# Minibinder design against a Pseudomonas phage tail assembly chaperone

The target was a Pseudomonas protein of the phage tail assembly chaperone (TAC) family, or possibly one domain of it.

Target sequence: MELNIKSLDAAGAFVGLPVKKDIEWFSGGKKQKATVYIRLDSFQEMNRRWEDQGRGVDVFASRIAHGTCKKDGSPVFTVEDVLGTGATGRGPLCAQLTLALLDALNEVNGIKQDEAEKK

The starting design was a three-helix minibinder of 71 residues: SSPEERRRFYRERLRRVLRGFRQSGADNAEFLESLIRAVKAEGDTEEARIQVELLERLLRAVKRERARRAQ

The predicted pose of the binder on its target:
Amino acid sequence: MELNIKSLDAAGAFVGLPVKKDIEWFSGGKKQKATVYIRLDSFQEMNRRWEDQGRGVDVFASRIAHGTCKKDGSPVFTVEDVLGTGATGRGPLCAQLTLALLDALNEVNGIKQDEAEKK
Amino acid sequence: SSPEERRRFYRERLRRVLRGFRQSGADNAEFLESLIRAVKAEGDTEEARIQVELLERLLRAVKRERARRAQ
Repeated sequence: MELNIKSLDAAGAFVGLPVKKDIEWFSGGKKQKATVYIRLDSFQEMNRRWEDQGRGVDVFASRIAHGTCKKDGSPVFTVEDVLGTGATGRGPLCAQLTLALLDALNEVNGIKQDEAEKK
Repeated sequence: SSPEERRRFYRERLRRVLRGFRQSGADNAEFLESLIRAVKAEGDTEEARIQVELLERLLRAVKRERARRAQ
């Protein structure tokens, strides 16, 4: 393959668009549902998380904020929204939604646990 | 949905999330402790008590395993 945009695109060298995920969680015994889009892992996304880690930001709050988006690719959350540390006066995301988002992020971007566990 | 279905749902979700924690290298104990506090703060319901029980069992297992590896 010659290294050019068309050949690379045909070979799947570029990270695809965000993946639509329907998520569910329970609040007060009632099932809640939402649609979220999950960014596929890329060097740019991993670098954003690494930069936050260097500033002491919680790894999972960073992953949620940078890994989730709306259909048009715009952000849903800042890190401050997830942690409840912004100027809005809102508290953190509830535990059940936090877990639902982490579950979705893992499902889309994969978990390599099976290889480690089988050793 | 039934209470049994909700318990199974949360148990399976927690297992998947904790696998992701191991991939990231994050300290599961600290995250589990913060989740337990957050679930308790959301209200004292039967569902919350079930979640806390499951999280606390997981936390004890994680701490026990970390202690073994620190040898």

The site centred on a target helix carrying A95, Q96, L99, A100, L102 and D103. It was flanked by a strand bearing E24 and F26 and by F60 from another helix. All structures and binding outcomes here were predicted, and none was measured in an assay.

Each step mutated the best design so far, called the incumbent, and compared the result with it. Mutations refer to the binder, and the residues they touched belong to the target unless stated otherwise.

Step 1. G20I and R22S in helix 1 were combined with L35W in helix 2. G20 had grazed N106 and I111, R22 had grazed E117, and L35 had rested against A95 and L99. Set against the incumbent, the variant was found far inferior in predicted binding and was dropped. The model could not place it reliably. Added bulk at 20 or 35 may have crowded the target helix, but neither mutation was isolated.

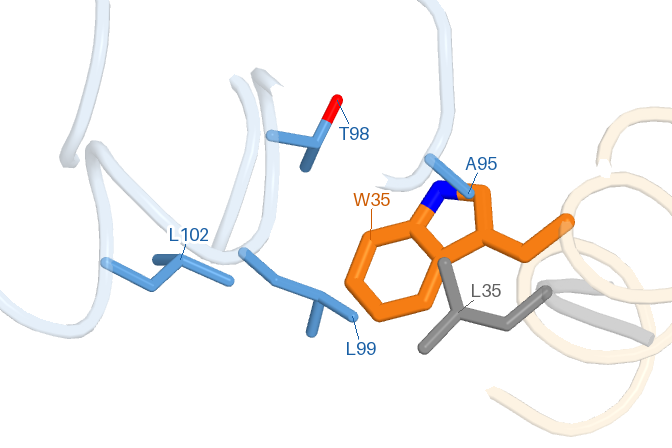
L35W is shown with the old side chain in gray, the new one in orange, and target residues A95, T98, L99 and L102 in blue. Dashes in these pictures mark polar contacts in a single prediction; the text goes by what most predictions agree on, which may be fewer bonds.

Step 2. A38Q lengthened a helix 2 residue that had only brushed A95. According to the prediction, it made the binder better at holding the target, and the variant became the incumbent. Q38 lay against A95 and hydrogen-bonded to the L93 backbone, while binder F9 gained contact with W25. Glutamine probably helped by reaching a backbone group that alanine could neither reach nor bond to.

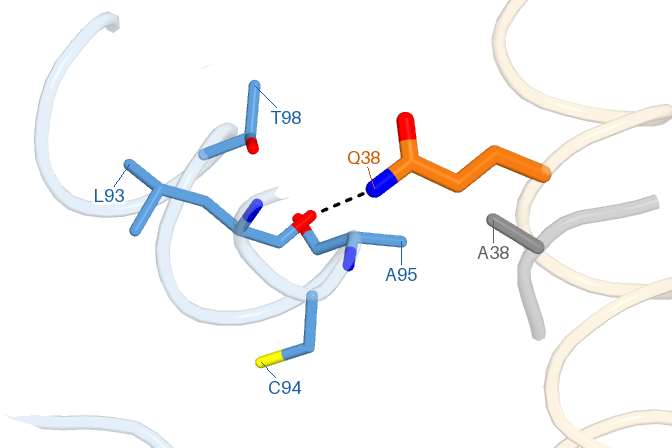
A38Q is shown with target residues L93, C94, A95 and T98.

Step 3. R6A shortened an arginine early in helix 1 that had lain against F26. Modelled with the target, the variant was seemingly a weaker binder and was not kept. No dependable pose emerged. Arginine's long chain and flat, charged tip suit an aromatic ring, so this contact may have anchored the end of the helix.

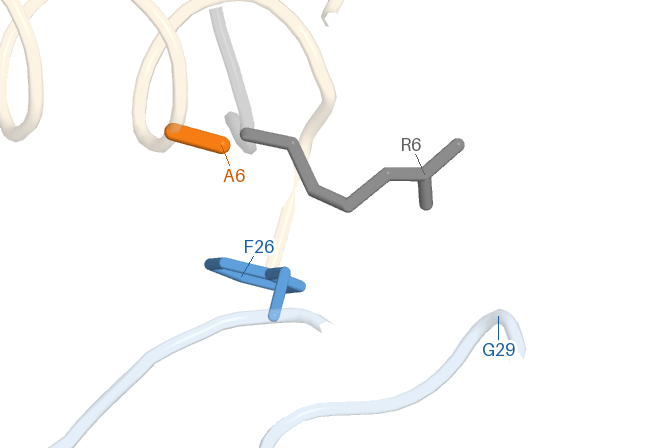
R6A is shown with target residues F26 and G29.

Step 4. V17I added one carbon to a helix 1 residue seated against L99, L102 and D103. Its predicted binding was indistinguishable from that of the incumbent, which stayed. I17 touched the same residues, while binder F21 lost contact with L102. The position apparently accepted either branched hydrophobic side chain.

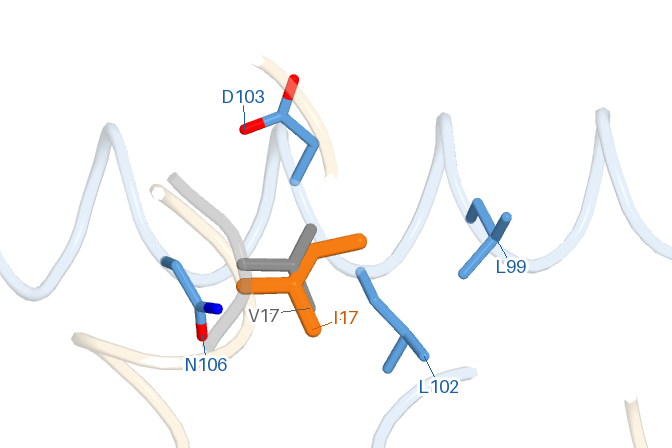
V17I is shown with target residues L99, L102, D103 and N106.

Step 5. R13M and G20A in helix 1 came with L54V in helix 3. R13 had formed a salt bridge with D103, hydrogen-bonded to the E24 backbone and leaned on L99 and A100. G20 had skimmed N106 and I111, and L54 had made no lasting contact. The prediction had the variant holding the target worse, so it was discarded.

M13 lay against L99, A100 and D103 but made neither polar bond. A20 met N106, and V54 stayed off the target. Binder F9 lost W25, and binder L35 lost L99. The missing arginine bonds were a plausible cause, though the other mutations may have contributed.

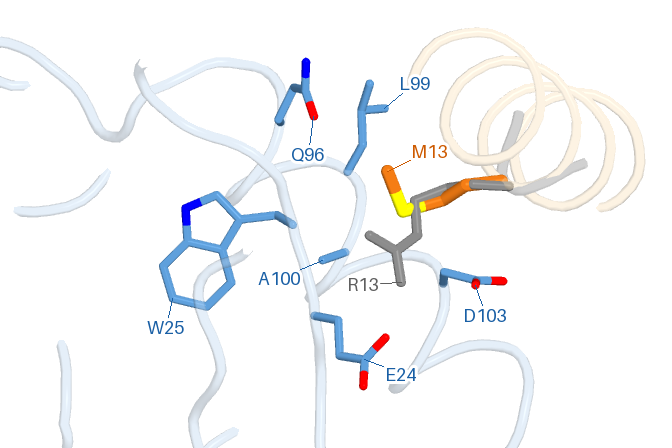
R13M is shown with target residues E24, W25, Q96, L99, A100 and D103.

Step 6. R16Y replaced another helix 1 arginine that had formed a salt bridge with D103. In the model, the variant was seemingly a much weaker binder and was rejected. Its position on the target was uncertain. Tyrosine probably failed because it put a bulky, neutral ring where an acidic surface favored a positive charge.

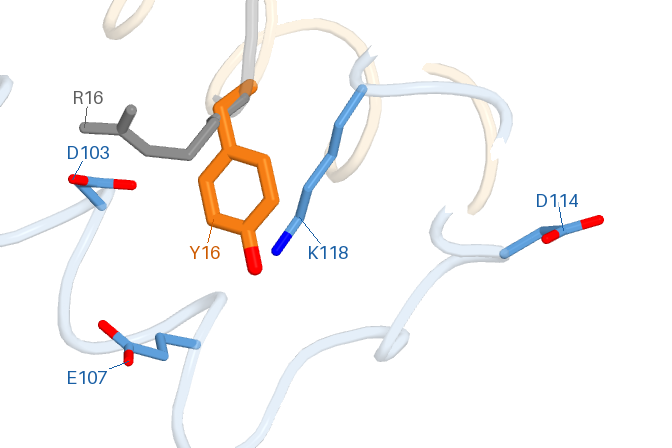
R16Y is shown with target residues D103, E107, D114 and K118.

Step 7. R6E and L14F in helix 1 were joined by E42V in helix 2. R6 had touched F26 and L14 had touched L99, while E42 had rested on C94 and hydrogen-bonded to the A95 backbone. Compared with the incumbent, predicted binding was far inferior, and the variant was dropped. It had no reliable pose. Charge reversal at 6, crowding at 14 or the lack of a hydrogen-bonding group at 42 could each have been responsible.

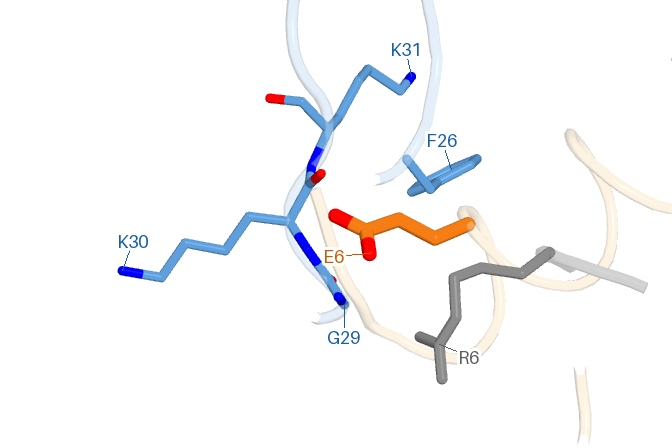
R6E, with the variant laid onto the earlier design's pose, is shown with target residues F26, G29, K30 and K31.

Step 8. Q23I and E42F made two polar residues hydrophobic. Q23, in helix 1, had hydrogen-bonded to Q113, and E42 had held its contacts with C94 and the A95 backbone. According to the prediction, the pair made the binder worse at holding the target, and neither was kept.

I23 made no lasting contact, and F42 retained only C94. Binder Y10 gained a hydrogen bond to the F26 backbone, but Q38 lost its bond to L93, F31 lost L99, and Q51 no longer packed against Q96. The lost hydrogen bonds near the start of the target helix may have outweighed the gain.

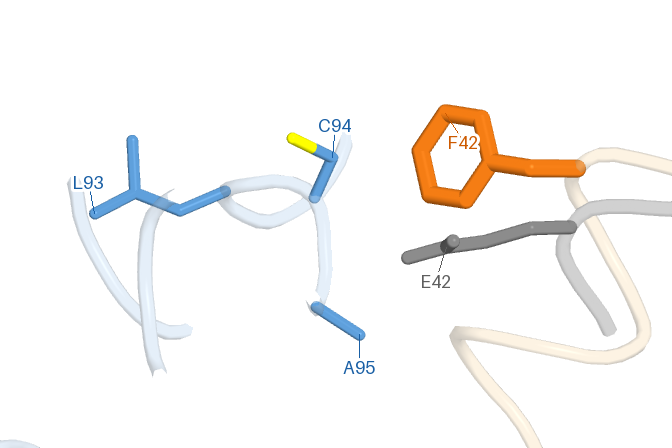
E42F is shown with target residues L93, C94 and A95.

Step 9. R6K, L14V and E42T altered the residues that had met F26, L99, and C94 and A95, respectively. Modelled in complex, the variant was seemingly a far weaker binder and was set aside. The model settled on no trustworthy arrangement. Keeping a positive charge at 6 was not enough in this combination, and the shorter side chains at 14 and 42 may have fallen short of their partners.

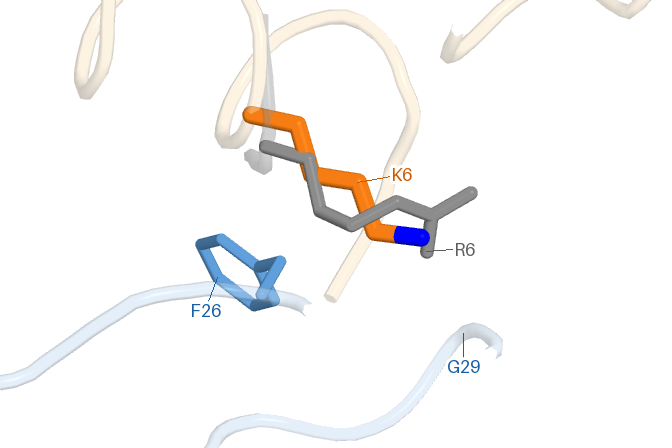
R6K is shown with target residues F26 and G29.

Step 10. R6N was paired with L35R. R6 had lain on F26, and L35 on A95 and L99. Set against the incumbent, the variant was far inferior in predicted binding and was discarded. It could not be positioned with any certainty. A charge on the nonpolar A95 and L99 patch was probably costly, though losing R6 had already hurt on its own.

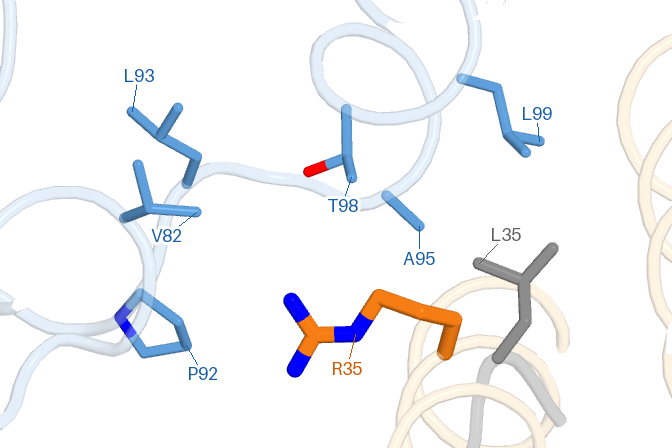
L35R is shown with target residues V82, P92, L93, A95, T98 and L99.

Step 11. V17I and G20A were combined with E47W in helix 3. V17 had sat against L99, L102 and D103, G20 had grazed N106 and I111, and E47 had just reached G29. The prediction had this binder holding the target better, and all three mutations passed into the new incumbent.

W47 packed against F26. I17 kept L99 and D103, though both it and binder F21 lost L102, and A20 remained a glancing contact. The new aromatic contact was the likeliest benefit, since V17I alone had been neutral. Alanine may also have steadied helix 1, so the credit could not be assigned.

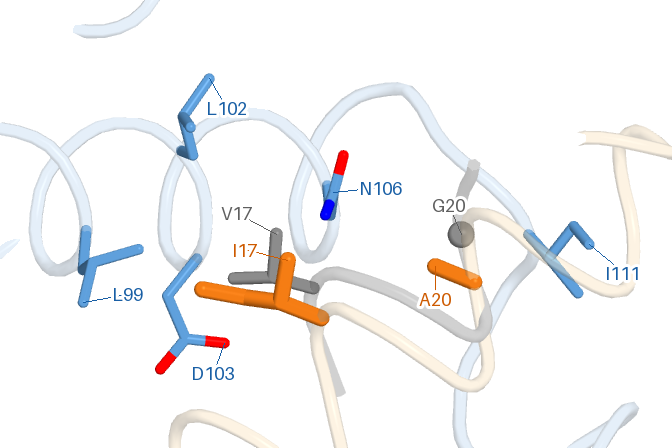
V17I and G20A are shown with target residues L99, L102, D103, N106 and I111.

Step 12. Y10N in helix 1 was paired with Q51E in helix 3. Y10 had lain against Q96 and L99, and Q51 had both packed against and hydrogen-bonded to Q96. As modelled, the variant was seemingly a much weaker binder and was not adopted. N10 and E51 each hydrogen-bonded to Q96, but their packing was gone. Binder R6 also lost G29, Q38 lost A95, and W47 lost F26. The polar bonds apparently did not make up for looser packing in this background.

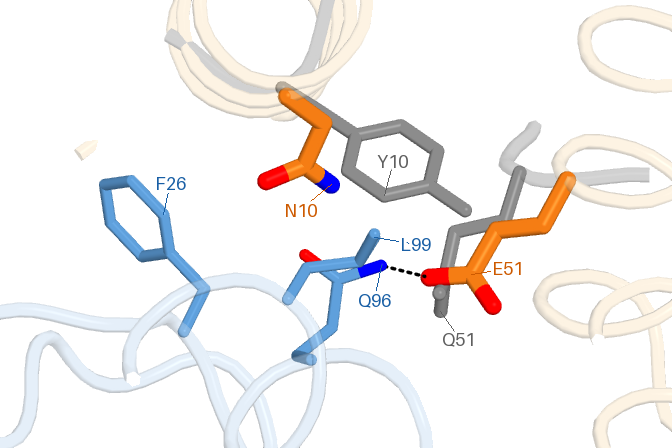
Y10N and Q51E are shown with target residues F26, Q96 and L99.

Step 13. R6A was combined with Q23P, both in helix 1. R6 had touched F26 and G29, while Q23 had only brushed I111. Predicted binding was far inferior to that of the incumbent, which stayed.

The binder shifted on the target. A6 still touched F26, and P23 made no lasting contact. Binder Y10 left L99 to pack against F26 and hydrogen-bond to its backbone, and N28 reached D58, but F31 lost L102 and L35 lost L99. Proline may have distorted the helix, adding to the cost of removing R6.

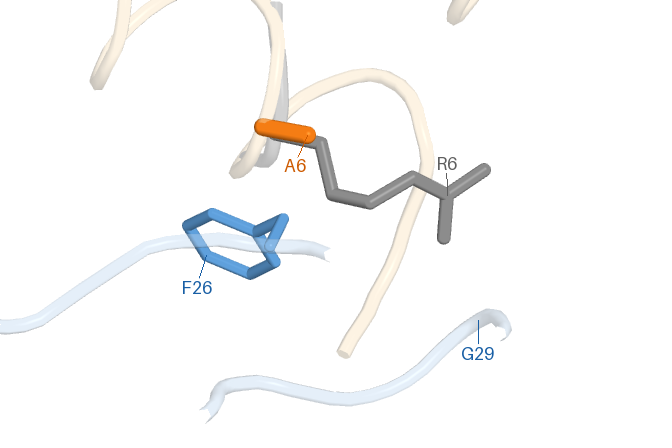
R6A is shown with target residues F26 and G29.

Step 14. A26I, in the loop after helix 1, came with S34K in helix 2. Neither old residue had kept steady contact with the target in the incumbent. According to the prediction, the pair made the binder better at holding the target, and both were carried forward. I26 packed against F60, and K34 formed a salt bridge with D58. Each suited its partner's chemistry and probably extended the interface, but their shares were not separated.

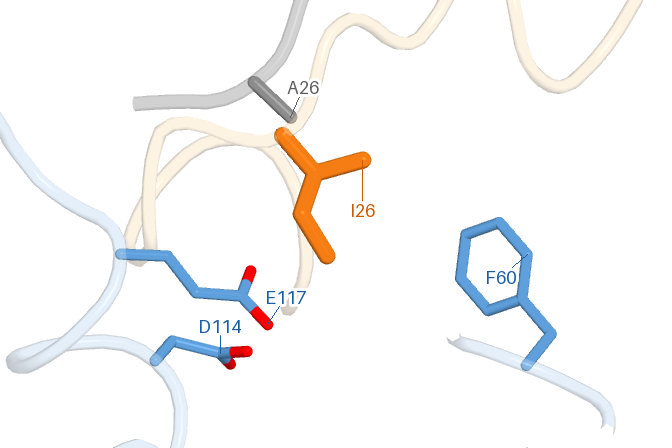
A26I is shown with target residues F60, D114 and E117.

Step 15. F21L in helix 1 and F31L in helix 2 removed two aromatic rings. Both had rested on F60, and F31 had also reached L99 and L102. Modelled with the target, the variant was seemingly a far weaker binder and was dropped. Both leucines still met F60, but L31 reached neither L99 nor L102, and binder W47 lost Q96. The smaller side chains probably underfilled the space between F60 and the main target helix.

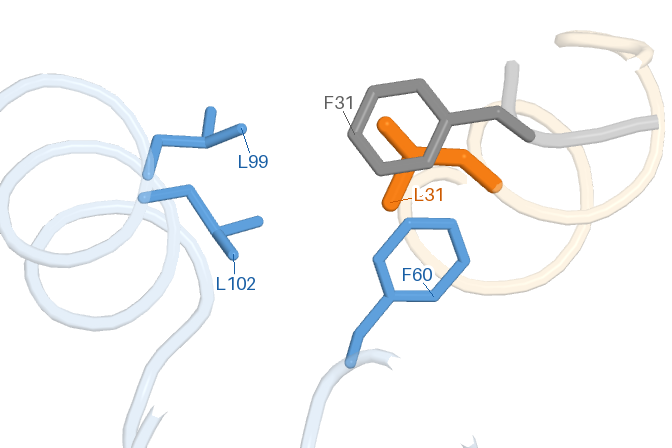
F31L is shown with target residues F60, L99 and L102.

Step 16. Y10N and Q51E were applied again, now to the incumbent carrying I26 and K34. As before, Y10 had lain against Q96 and L99, and Q51 had packed against and bonded to Q96. The variant's predicted binding was indistinguishable from the incumbent's, and it was not kept.

N10 only grazed F26 and Q96, and E51 touched Q96 without a hydrogen bond. Binder R6 lost G29, R13 lost its salt bridge with D103, and A20 lost N106. The contacts did not explain why the outcome was milder than in step 12, although I26 and K34 may have cushioned the losses.

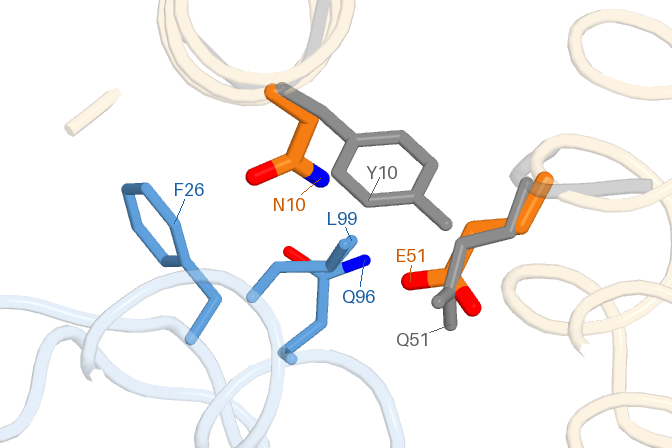
Y10N and Q51E are shown with target residues F26, Q96 and L99.

Step 17. T45D changed a residue in the loop before helix 3 that had made no lasting contact with the target. According to the prediction, the binder was no better or worse at holding the target, so the incumbent stayed. D45 also remained clear of the target, which probably explained the tolerance.

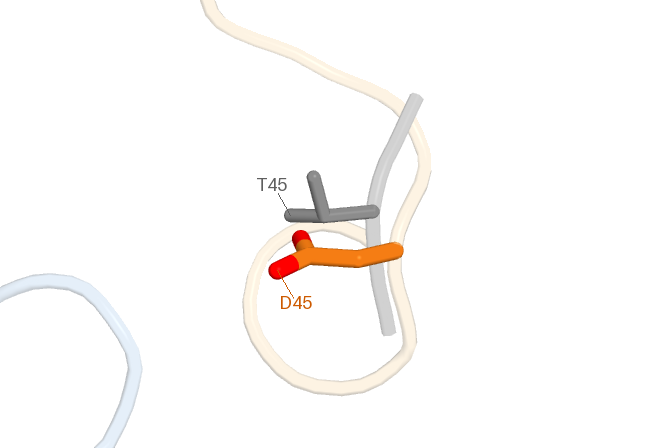
T45D is shown with no target residue close enough to be drawn.

The best design overall came from step 14 and carried V17I, G20A, A26I, S34K, A38Q and E47W. Its interface was modelled with confidence, and its predicted binding was far better than that of the starting design.

Final sequence: SSPEERRRFYRERLRRILRAFRQSGIDNAEFLEKLIRQVKAEGDTEWARIQVELLERLLRAVKRERARRAQ

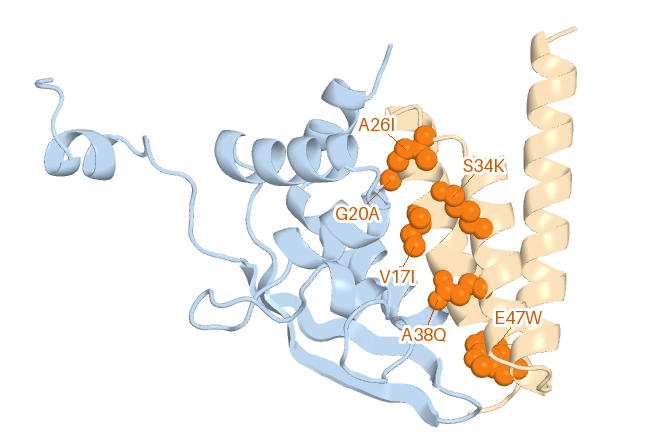
The whole final complex is shown with the target in pale blue, the binder in pale orange, and side chains that differ from the start as orange spheres.

The predictions favored a hydrophobic centre, with binder L14, valine or isoleucine at 17, F31 and L35 covering the region around target L99. Target F60 was best served by phenylalanines at 21 and 31, with isoleucine at 26 alongside. On the other flank, the favored design placed R6, F9 and W47 against target F26.

Around that centre, the predictions favored long polar side chains with specific partners: R13 and R16 for target D103, K34 for D58, Q38 for the L93 backbone and E42 for the A95 backbone. Y10 and Q51 were the safer choices at target Q96, although their importance depended on the background.

The clearest changes to avoid were alanine at 6 and tyrosine at 16, each of which weakened predicted binding alone. Evidence from combined mutations also argued against shrinking the phenylalanines at 21 and 31, placing bulk at 20, placing bulk or charge at 35, putting proline at 23, and replacing R13 or E42 with nonpolar residues.